# Side-chain edits in a nanobody designed against phospholipase A2

The target was a eutherian phospholipase A2: SDPLVPSGMKALGVLLVFTSCLVAPTHSSFWQFQRMVKHITGRSAFFSYYGYGCYCGLGGKGTPVDDTDRCCLAHDCCYEKLKQLGCQPLLSSYQFHIVNSTVVCECAPGPGVGCLCGLRACECDKQSAYCFKENLPTYEKNFKQFFLSRPRCGRRKLQC

The starting nanobody, numbered sequentially along its chain, was: QVQLQESGGGLVQAGGSLRLSCVASGRTFSIIGMVWFRQAPGKERKFVAAIVDEETKYAESVKGRFTISRDNAKNTVHLQMNSLKPEDTAVYYCHSLVFPGFKAYWGKGTQVTVSS

Predicted starting complex, target first:
Amino acid sequence: SDPLVPSGMKALGVLLVFTSCLVAPTHSSFWQFQRMVKHITGRSAFFSYYGYGCYCGLGGKGTPVDDTDRCCLAHDCCYEKLKQLGCQPLLSSYQFHIVNSTVVCECAPGPGVGCLCGLRACECDKQSAYCFKENLPTYEKNFKQFFLSRPRCGRRKLQC
Amino acid sequence: QVQLQESGGGLVQAGGSLRLSCVASGRTFSIIGMVWFRQAPGKERKFVAAIVDEETKYAESVKGRFTISRDNAKNTVHLQMNSLKPEDTAVYYCHSLVFPGFKAYWGKGTQVTVSS
């Protein structure tokens, strides 16, 4: 992990690359969501959901193709509410752990780390991870096209 | 701004090998994941292989013949293509998700032609 990497001078070149990675906070919602989905569903978020249907991954529009895609729409809407409150949810930091099959959201450690936006992002991520798990029986590999099927999604955004 | 550039394509006989490279350049970024696609003439673009962190995934048509890997800089991803068949003929594109910003980029493509 990034916290275990020393910041000595011999590692400065490697640290500059790792500093680019370390500037990407390891507790950010993006990375924590990937870990959370893996823990809750047993599946890699990238290989199973990124680019799935009309809403999973980066943005989206049109009618969701199934209930898994509706999970992604709901997640997008959840994040949009946080953006309207001044948060940047993908970059917001949080931690979580699992107690009795329940995700427990926590503030990320360290001074200067925004706690409220992180906790709210964690709640968005938590609901989507549960939603993915509940809809695994209807998950359809043919909708996982890494965005290649997005032109068929229409142009109208759904209202949140 | 991040730019993706594929290289290593060319003409090869069936049974041969090629190694494709996708180099991400621009301001300092971390590559989150990289996906190779291919598009045969008159056909839709199709998934070939992907790598994110330490995990890889392959299309069934290329399993055992193609290997995706990341070099030490993480700004370059390779696709080693062995035992090439005429049906592997296509333009190969790389697609990357990059931090910060979580933006996705496409390369311009590199032509691979496998002759019988």
């Amino acid at each position: 992990s990034d916290p275990l990497v020393p910041s000595g001078m011999k590692a400065l070149g490697v640290l500059l690359v790792f500093t680019s990675c370390l500037v990407a906070p390891t507790h950010s919602s993006f990375w924590q969501f990937q870990r959370m989905v893996k823990h809750i569903t047993g599946r890699s978020a990238f290989f199973s959901y990124y680019g799935y249907g009309c809403y999973c991954g980066l943005g989206g529009k049109g009618t969701p193709v199934d209930d898994t895609d509706r999970c992604c729409l709901a997640h997008d809407c959840c994040y949009e509410k946080l953006k309207q409150l001044g948060c940047q949810p993908l970059l917001s930091s949080y931690q979580f752990h699992i107690v009795n099959s329940t995700v427990v959201c926590e503030c990320a450690p360290g001074p200067g780390v925004g706690c409220l936006c992180g906790l709210r992002a964690c709640e968005c991520d938590k609901q989507s991870a549960y939603c993915f798990k509940e809809n695994l029986p209807t998950y359809e590999k043919n909708f996982k096209q890494f965005f290649l099927s997005r032109p068929r999604c229409g142009r109208r955004k759904l209202q949140c | 701004q991040v730019q993706l550039q594929e290289s290593g394509g060319g003409l090869v006989q069936a049974g041969g090998s090629l190694r494709l490279s996708c180099v991400a350049s621009g301001r300092t970024f971390s590559i989150i994941g990289m996906v190779w696609f291919r598009q045969a003439p008159g056909k839709e673009r199709k998934f070939v292989a992907a790598i994110v962190d330490e995990e890889t995934k392959y299309a069934e048509s290329v399993k055992g013949r193609f290997t995706i890997s990341r070099d030490n800089a993480k700004n370059t991803v390779h696709l080693q293509m062995n035992s090439l068949k005429p049906e592997d003929t296509a333009v190969y594109y790389c697609h990357s998700l990059v931090f910060p910003g979580f933006k996705a980029y496409w390369g311009k493509g590199t032509q691979v032609t496998v002759s019988s």

All structures and binding effects were predicted by computation rather than measured.

## 1. T28N+A50I+L97W+A104V

In the starting binder, Thr28 (CDR1) grazed target Ser20, and Ala50 (CDR2) lay against target Phe47. In CDR3, Leu97 rested on target Phe30, Tyr50 and Leu58, while Ala104 brushed the last two. The variant was predicted to be a far weaker binder and was discarded. It had no reliable pose. Three side chains had grown, so crowding was plausible, but no single edit could be blamed.

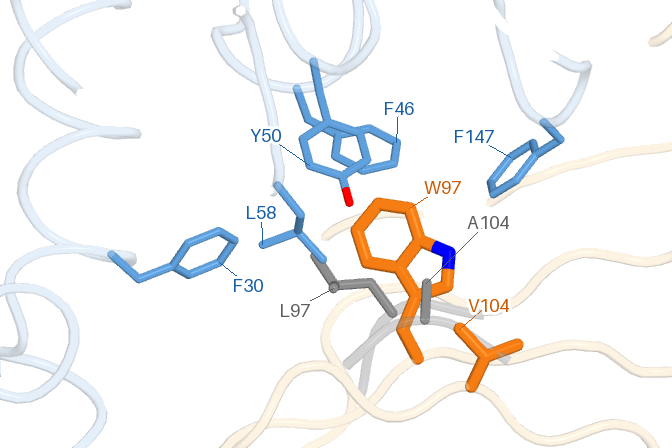
L97W and A104V near target Phe30, Tyr50 and Leu58, with old side chains gray, new ones orange and target residues blue. Each close-up shows one of several predicted models, with close polar atoms joined by dashes; only those that persist from model to model count as bonds in the text.

## 2. E55I+H95P+F99L+F102Y

Binder Glu55 (CDR2) leaned on target Phe47. In CDR3, His95 skimmed target Tyr50 and Phe147, Phe99 met Ala24 and Leu91, and Phe102 met Phe30, Leu90 and Leu91. Of the two, the parent sequence was by far the better predicted binder and was retained. The variant could not be placed with confidence. Proline may have distorted the base of CDR3, although its effect was not isolated.

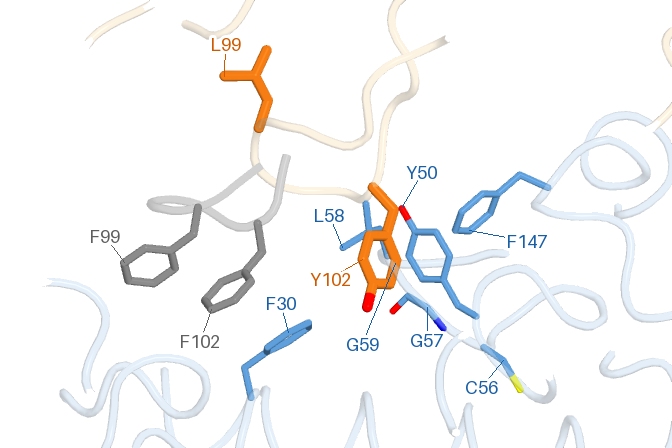
F102Y and F99L, with the variant laid onto the earlier design's pose and target Phe30, Tyr50 and Leu58 drawn.

## 3. L97F

Binder Leu97 lay against target Phe30, Tyr50 and Leu58. Its replacement by phenylalanine was classed as lowering predicted affinity and was not kept. No dependable pose emerged. A rigid ring may have fitted this hydrophobic site less well than an aliphatic chain.

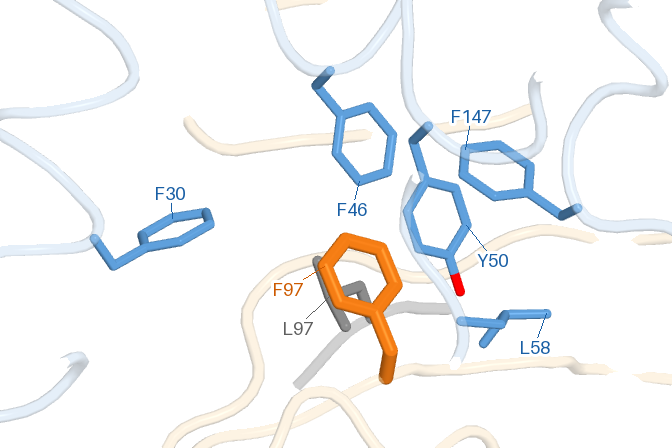
L97F beside target Phe30, Phe46, Tyr50, Leu58 and Phe147.

## 4. A104G

Binder Ala104 made only glancing contact with target Tyr50 and Leu58. With A104G, the modelled binder held the target less tightly, so alanine stayed. Glycine made no stable contact, and the pose moved. Binder Leu97 gained target Phe46 and binder Phe99 gained Phe30 and Leu90, while binder Phe102 lost Leu91. Removing the methyl group may have loosened CDR3.

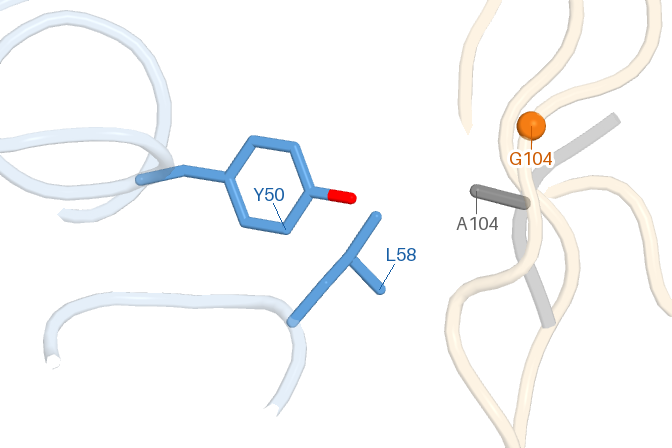
A104G beside target Tyr50 and Leu58.

## 5. L97Y

Tyrosine replaced binder Leu97, the neighbor of target Phe30, Tyr50 and Leu58. The complex was predicted to form less readily, and the edit was dropped. Tyr97 hydrogen-bonded to target Tyr50 and lay against Leu58 and Phe147, but no longer met Phe30. The pose shifted, adding contacts elsewhere but separating binder Phe102 from target Leu91. The hydrogen bond apparently did not offset the cost of accommodating a ring.

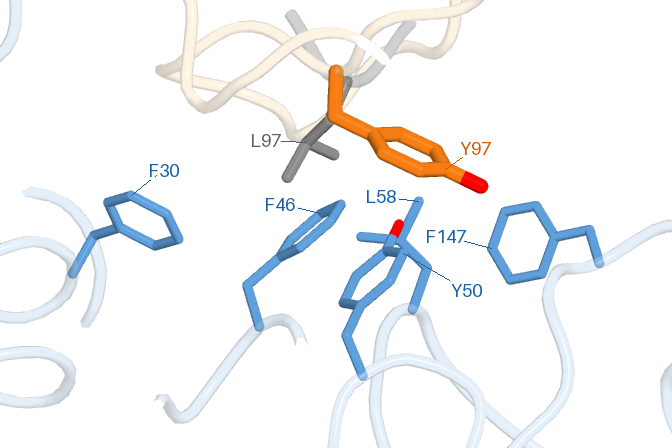
L97Y among target Phe30, Tyr50, Leu58 and Phe147.

## 6. L97V

This edit shortened binder Leu97 at its contact with target Phe30, Tyr50 and Leu58. The variant was a much weaker binder in the prediction, and leucine was retained. No trustworthy pose was obtained. Valine probably left the site underfilled, which, together with the aromatic variants, suggested a narrow size preference.

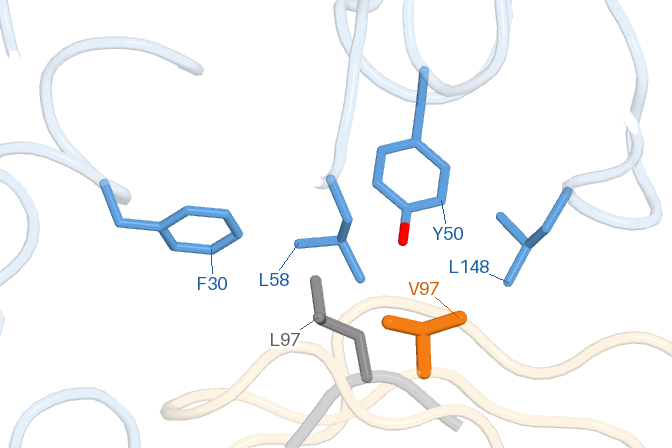
L97V near target Phe30, Tyr50 and Leu58.

## 7. E55D

Binder Glu55, which rested on target Phe47, lost one methylene group while keeping its charge. The parent sequence was predicted to be much the better binder of the two and remained in place. The variant's pose was uncertain, and the contacts did not explain so large an effect from so conservative an edit.

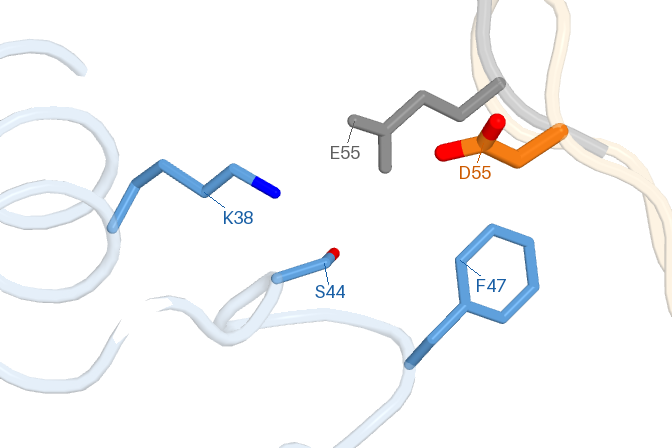
E55D near target Lys38, Ser44 and Phe47.

## 8. V52F

Binder Val52, in CDR2, touched target Phe46 and Phe47. V52F was classed as strongly enhancing predicted affinity, and the variant became the parent sequence. Phe52 kept both contacts and extended to target Phe30, Trp31 and Gln34. As the pose adjusted, binder His95 settled on target Phe147 and binder Phe99 on Val23. The ring probably filled space that valine could not reach, bridging two helical patches rich in aromatic residues.

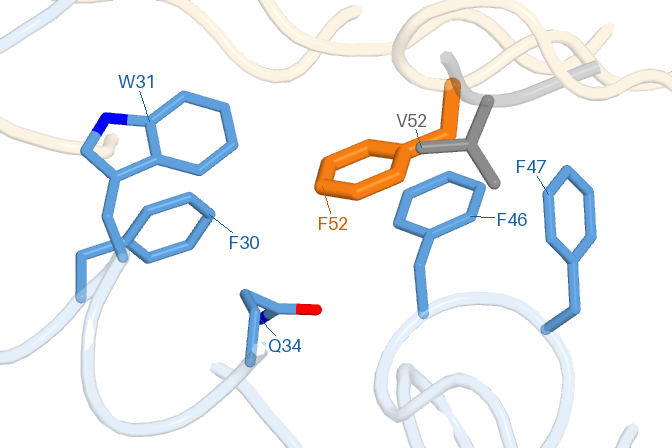
V52F among target Phe30, Trp31, Gln34, Phe46 and Phe47.

## 9. T56W

Binder Thr56, also in CDR2, only brushed target Phe47. With T56W, the binder was expected to hold the target about as tightly, and the edit was not adopted. Tryptophan made the same marginal contact, suggesting that bulk at this peripheral position had little to press against.

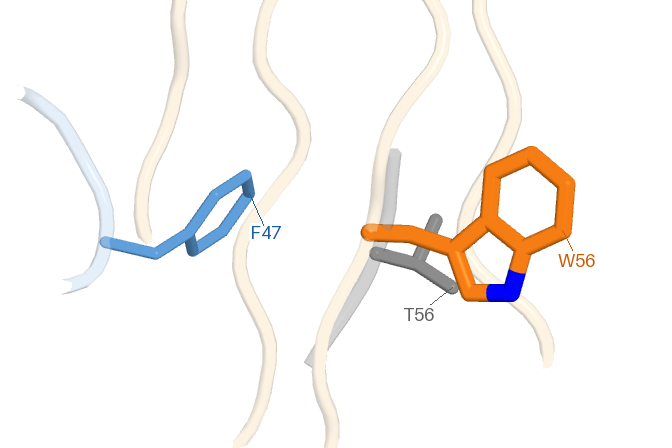
T56W beside target Phe47.

## 10. I32V+F52L+E55D+F102I

Binder Ile32 (CDR1) lay on target Phe30 and Trp31, and binder Phe52 spanned these, Gln34, Phe46 and Phe47. Binder Glu55 met target Phe47, while binder Phe102 met Phe30, Leu90 and Leu91. The edited complex was predicted to form less readily, leaving the parent sequence unchanged.

Val32 and Asp55 preserved their contacts, but Leu52 reached only target Phe46 and Phe47, and Ile102 only Phe30. The pose shifted, and the contacts that binder His95 and Phe99 had gained with V52F disappeared. Loss of the ring at position 52 was a likely, though not isolated, cause.

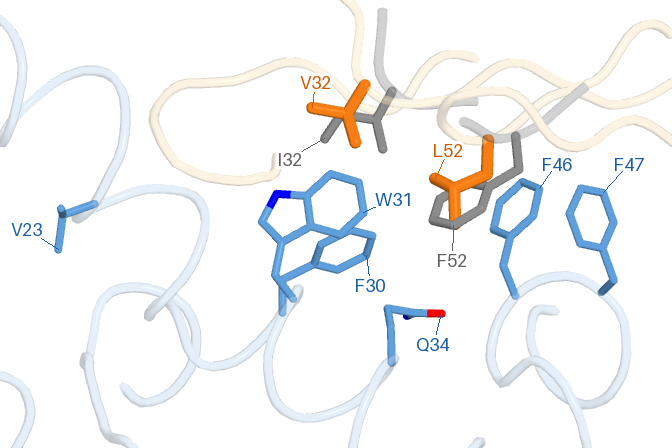
F52L and I32V near target Phe30, Trp31, Gln34, Phe46 and Phe47.

## 11. V35L

Binder Val35, at the end of CDR1, sat against target Phe146. The V35L variant was a weaker predicted binder and was set aside. Leucine kept that contact and added target Phe46, but the pose moved. The longer chain may have displaced a surface that already fitted well.

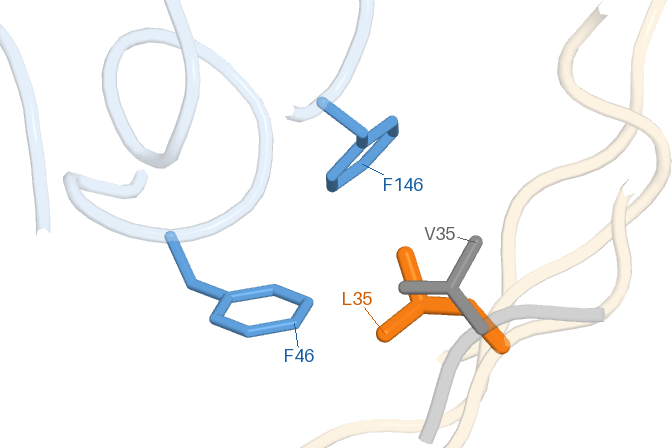
V35L beside target Phe46 and Phe146.

## 12. F99L

Binder Phe99 now lay against target Val23 and Ala24. Neither the variant nor the parent sequence was clearly the better predicted binder, so the parent sequence stood. Leu99 made no persistent target contact, and the pose shifted. The ring's hydrophobic contacts therefore seemed to contribute little.

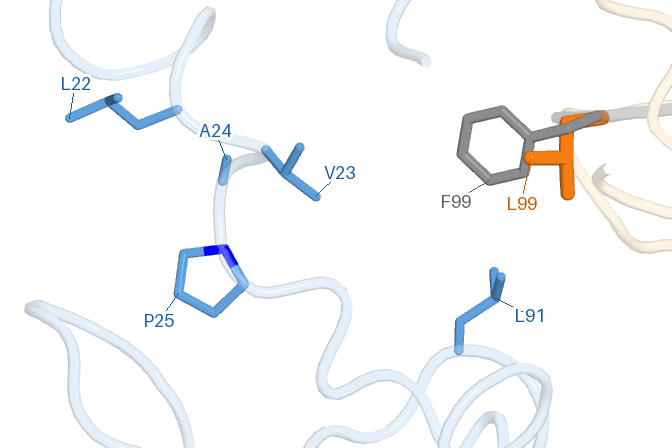
F99L near target Val23, Ala24 and Leu91.

## 13. F102V

Binder Phe102 covered target Phe30, Leu90 and Leu91. F102V was classed as roughly preserving predicted affinity and was not carried forward. Valine retained only Phe30, implying that contact with the two target leucines was dispensable in this background.

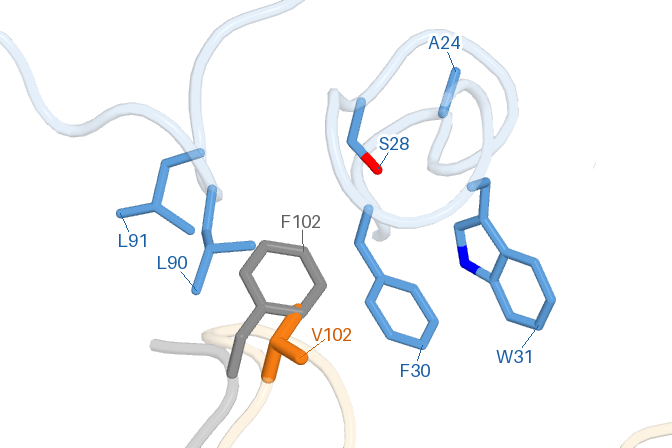
F102V near target Phe30, Leu90 and Leu91.

## 14. F99E

An acidic side chain replaced binder Phe99, which touched target Val23 and Ala24. With F99E, the binder was predicted to hold the target more tightly, and the variant became the parent sequence. Glu99 lay against target Trp31 and hydrogen-bonded to it, although binder His95 lost target Phe147. A carboxylate can accept a hydrogen bond from the indole NH, which may explain why glutamate helped where leucine had not.

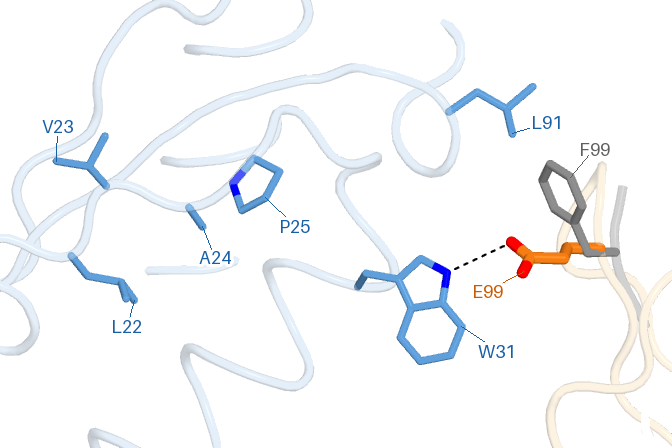
F99E near target Val23, Ala24 and Trp31.

## 15. I32V+M34T+E55D+L97I

In CDR1, binder Ile32 rested on target Phe30 and Trp31, and binder Met34 grazed Phe46. Binder Glu55 met target Phe47, and binder Leu97 now met Phe30 and Tyr50. With these edits, the complex was expected to form more readily, and all four entered the parent sequence.

Val32 and Asp55 kept their contacts, Thr34 made no lasting one, and Ile97 added target Phe46. Binder Phe102 lost target Leu90. Isoleucine may have improved the fit by reshaping leucine's volume, but credit could not be assigned to any one edit. E55D, very costly alone in the starting binder, was evidently tolerable in this context.

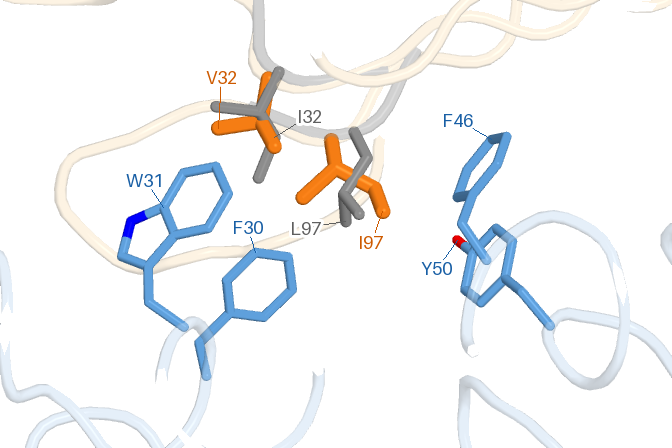
L97I and I32V among target Phe30, Trp31, Phe46 and Tyr50.

## 16. I51F+F52I+T56W+G101Q

Binder Ile51 (CDR2) skimmed target Phe46 and Phe47, and binder Phe52 engaged both along with Phe30, Trp31 and Gln34. Binder Thr56 and Gly101 (CDR3) lightly touched target Phe47 and Leu91, respectively. The variant was predicted to be a far weaker binder and was not retained.

Ile52 reached only target Phe46 and Phe47. The other three edited positions stayed marginal, while binder His95 regained target Phe147. The missing ring at position 52 was again the likeliest cause, although the edits were not separated.

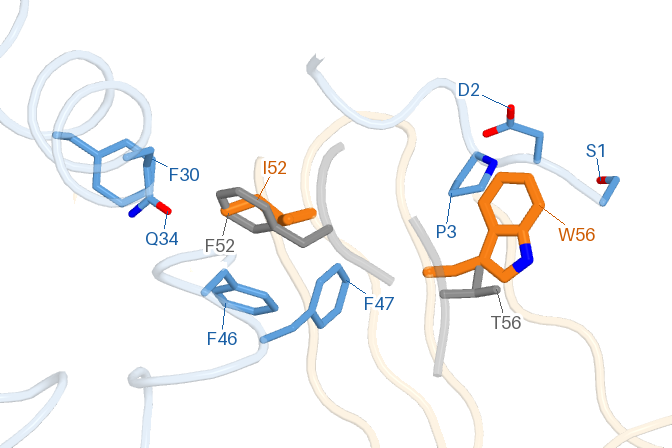
F52I and T56W near target Phe30, Gln34, Phe46 and Phe47.

## The final design and what the predictions favored

The best design, I32V+M34T+V52F+E55D+L97I+F99E, had a confidently modelled interface and far better predicted binding than the starting nanobody.

Its sequence was: QVQLQESGGGLVQAGGSLRLSCVASGRTFSIVGTVWFRQAPGKERKFVAAIFDEDTKYAESVKGRFTISRDNAKNTVHLQMNSLKPEDTAVYYCHSIVEPGFKAYWGKGTQVTVSS

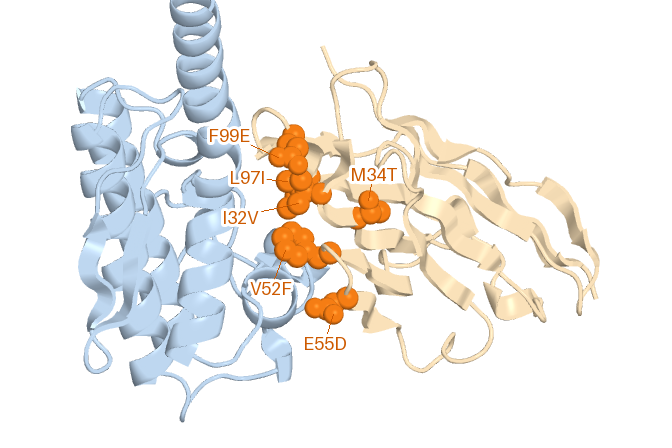
The final complex, with the target pale blue, the binder pale orange and side chains that differ from the start shown as orange spheres.

The predictions favored hydrophobic coverage of target Phe30, Trp31, Phe46, Phe47 and Tyr50. The clearest preferences were for phenylalanine at binder position 52 and a medium aliphatic chain, leucine or isoleucine, at 97. Valine or isoleucine at 32 covered target Phe30 and Trp31. Glutamate was favored at 99, although its hydrogen bond to target Trp31 was not among the final contacts. Binder positions 56 and 102 appeared more permissive.

Around this core, binder Val35, Phe37, Phe47 and Ala50 lay against target Phe146, and binder Phe37 and Arg45 against Leu148. Binder Asp55 and Lys57 met target Phe47, and binder Ala104 met Leu58. Binder His95 hydrogen-bonded to target Tyr50, and binder Glu44 formed a salt bridge with target Arg152, though neither was tested alone.

The predictions disfavored aromatic rings or valine at binder position 97, leucine at 35, glycine at 104, and aliphatic side chains in place of Phe52. Aspartate at 55 called for caution, since its effect seemed to depend on the rest of the sequence.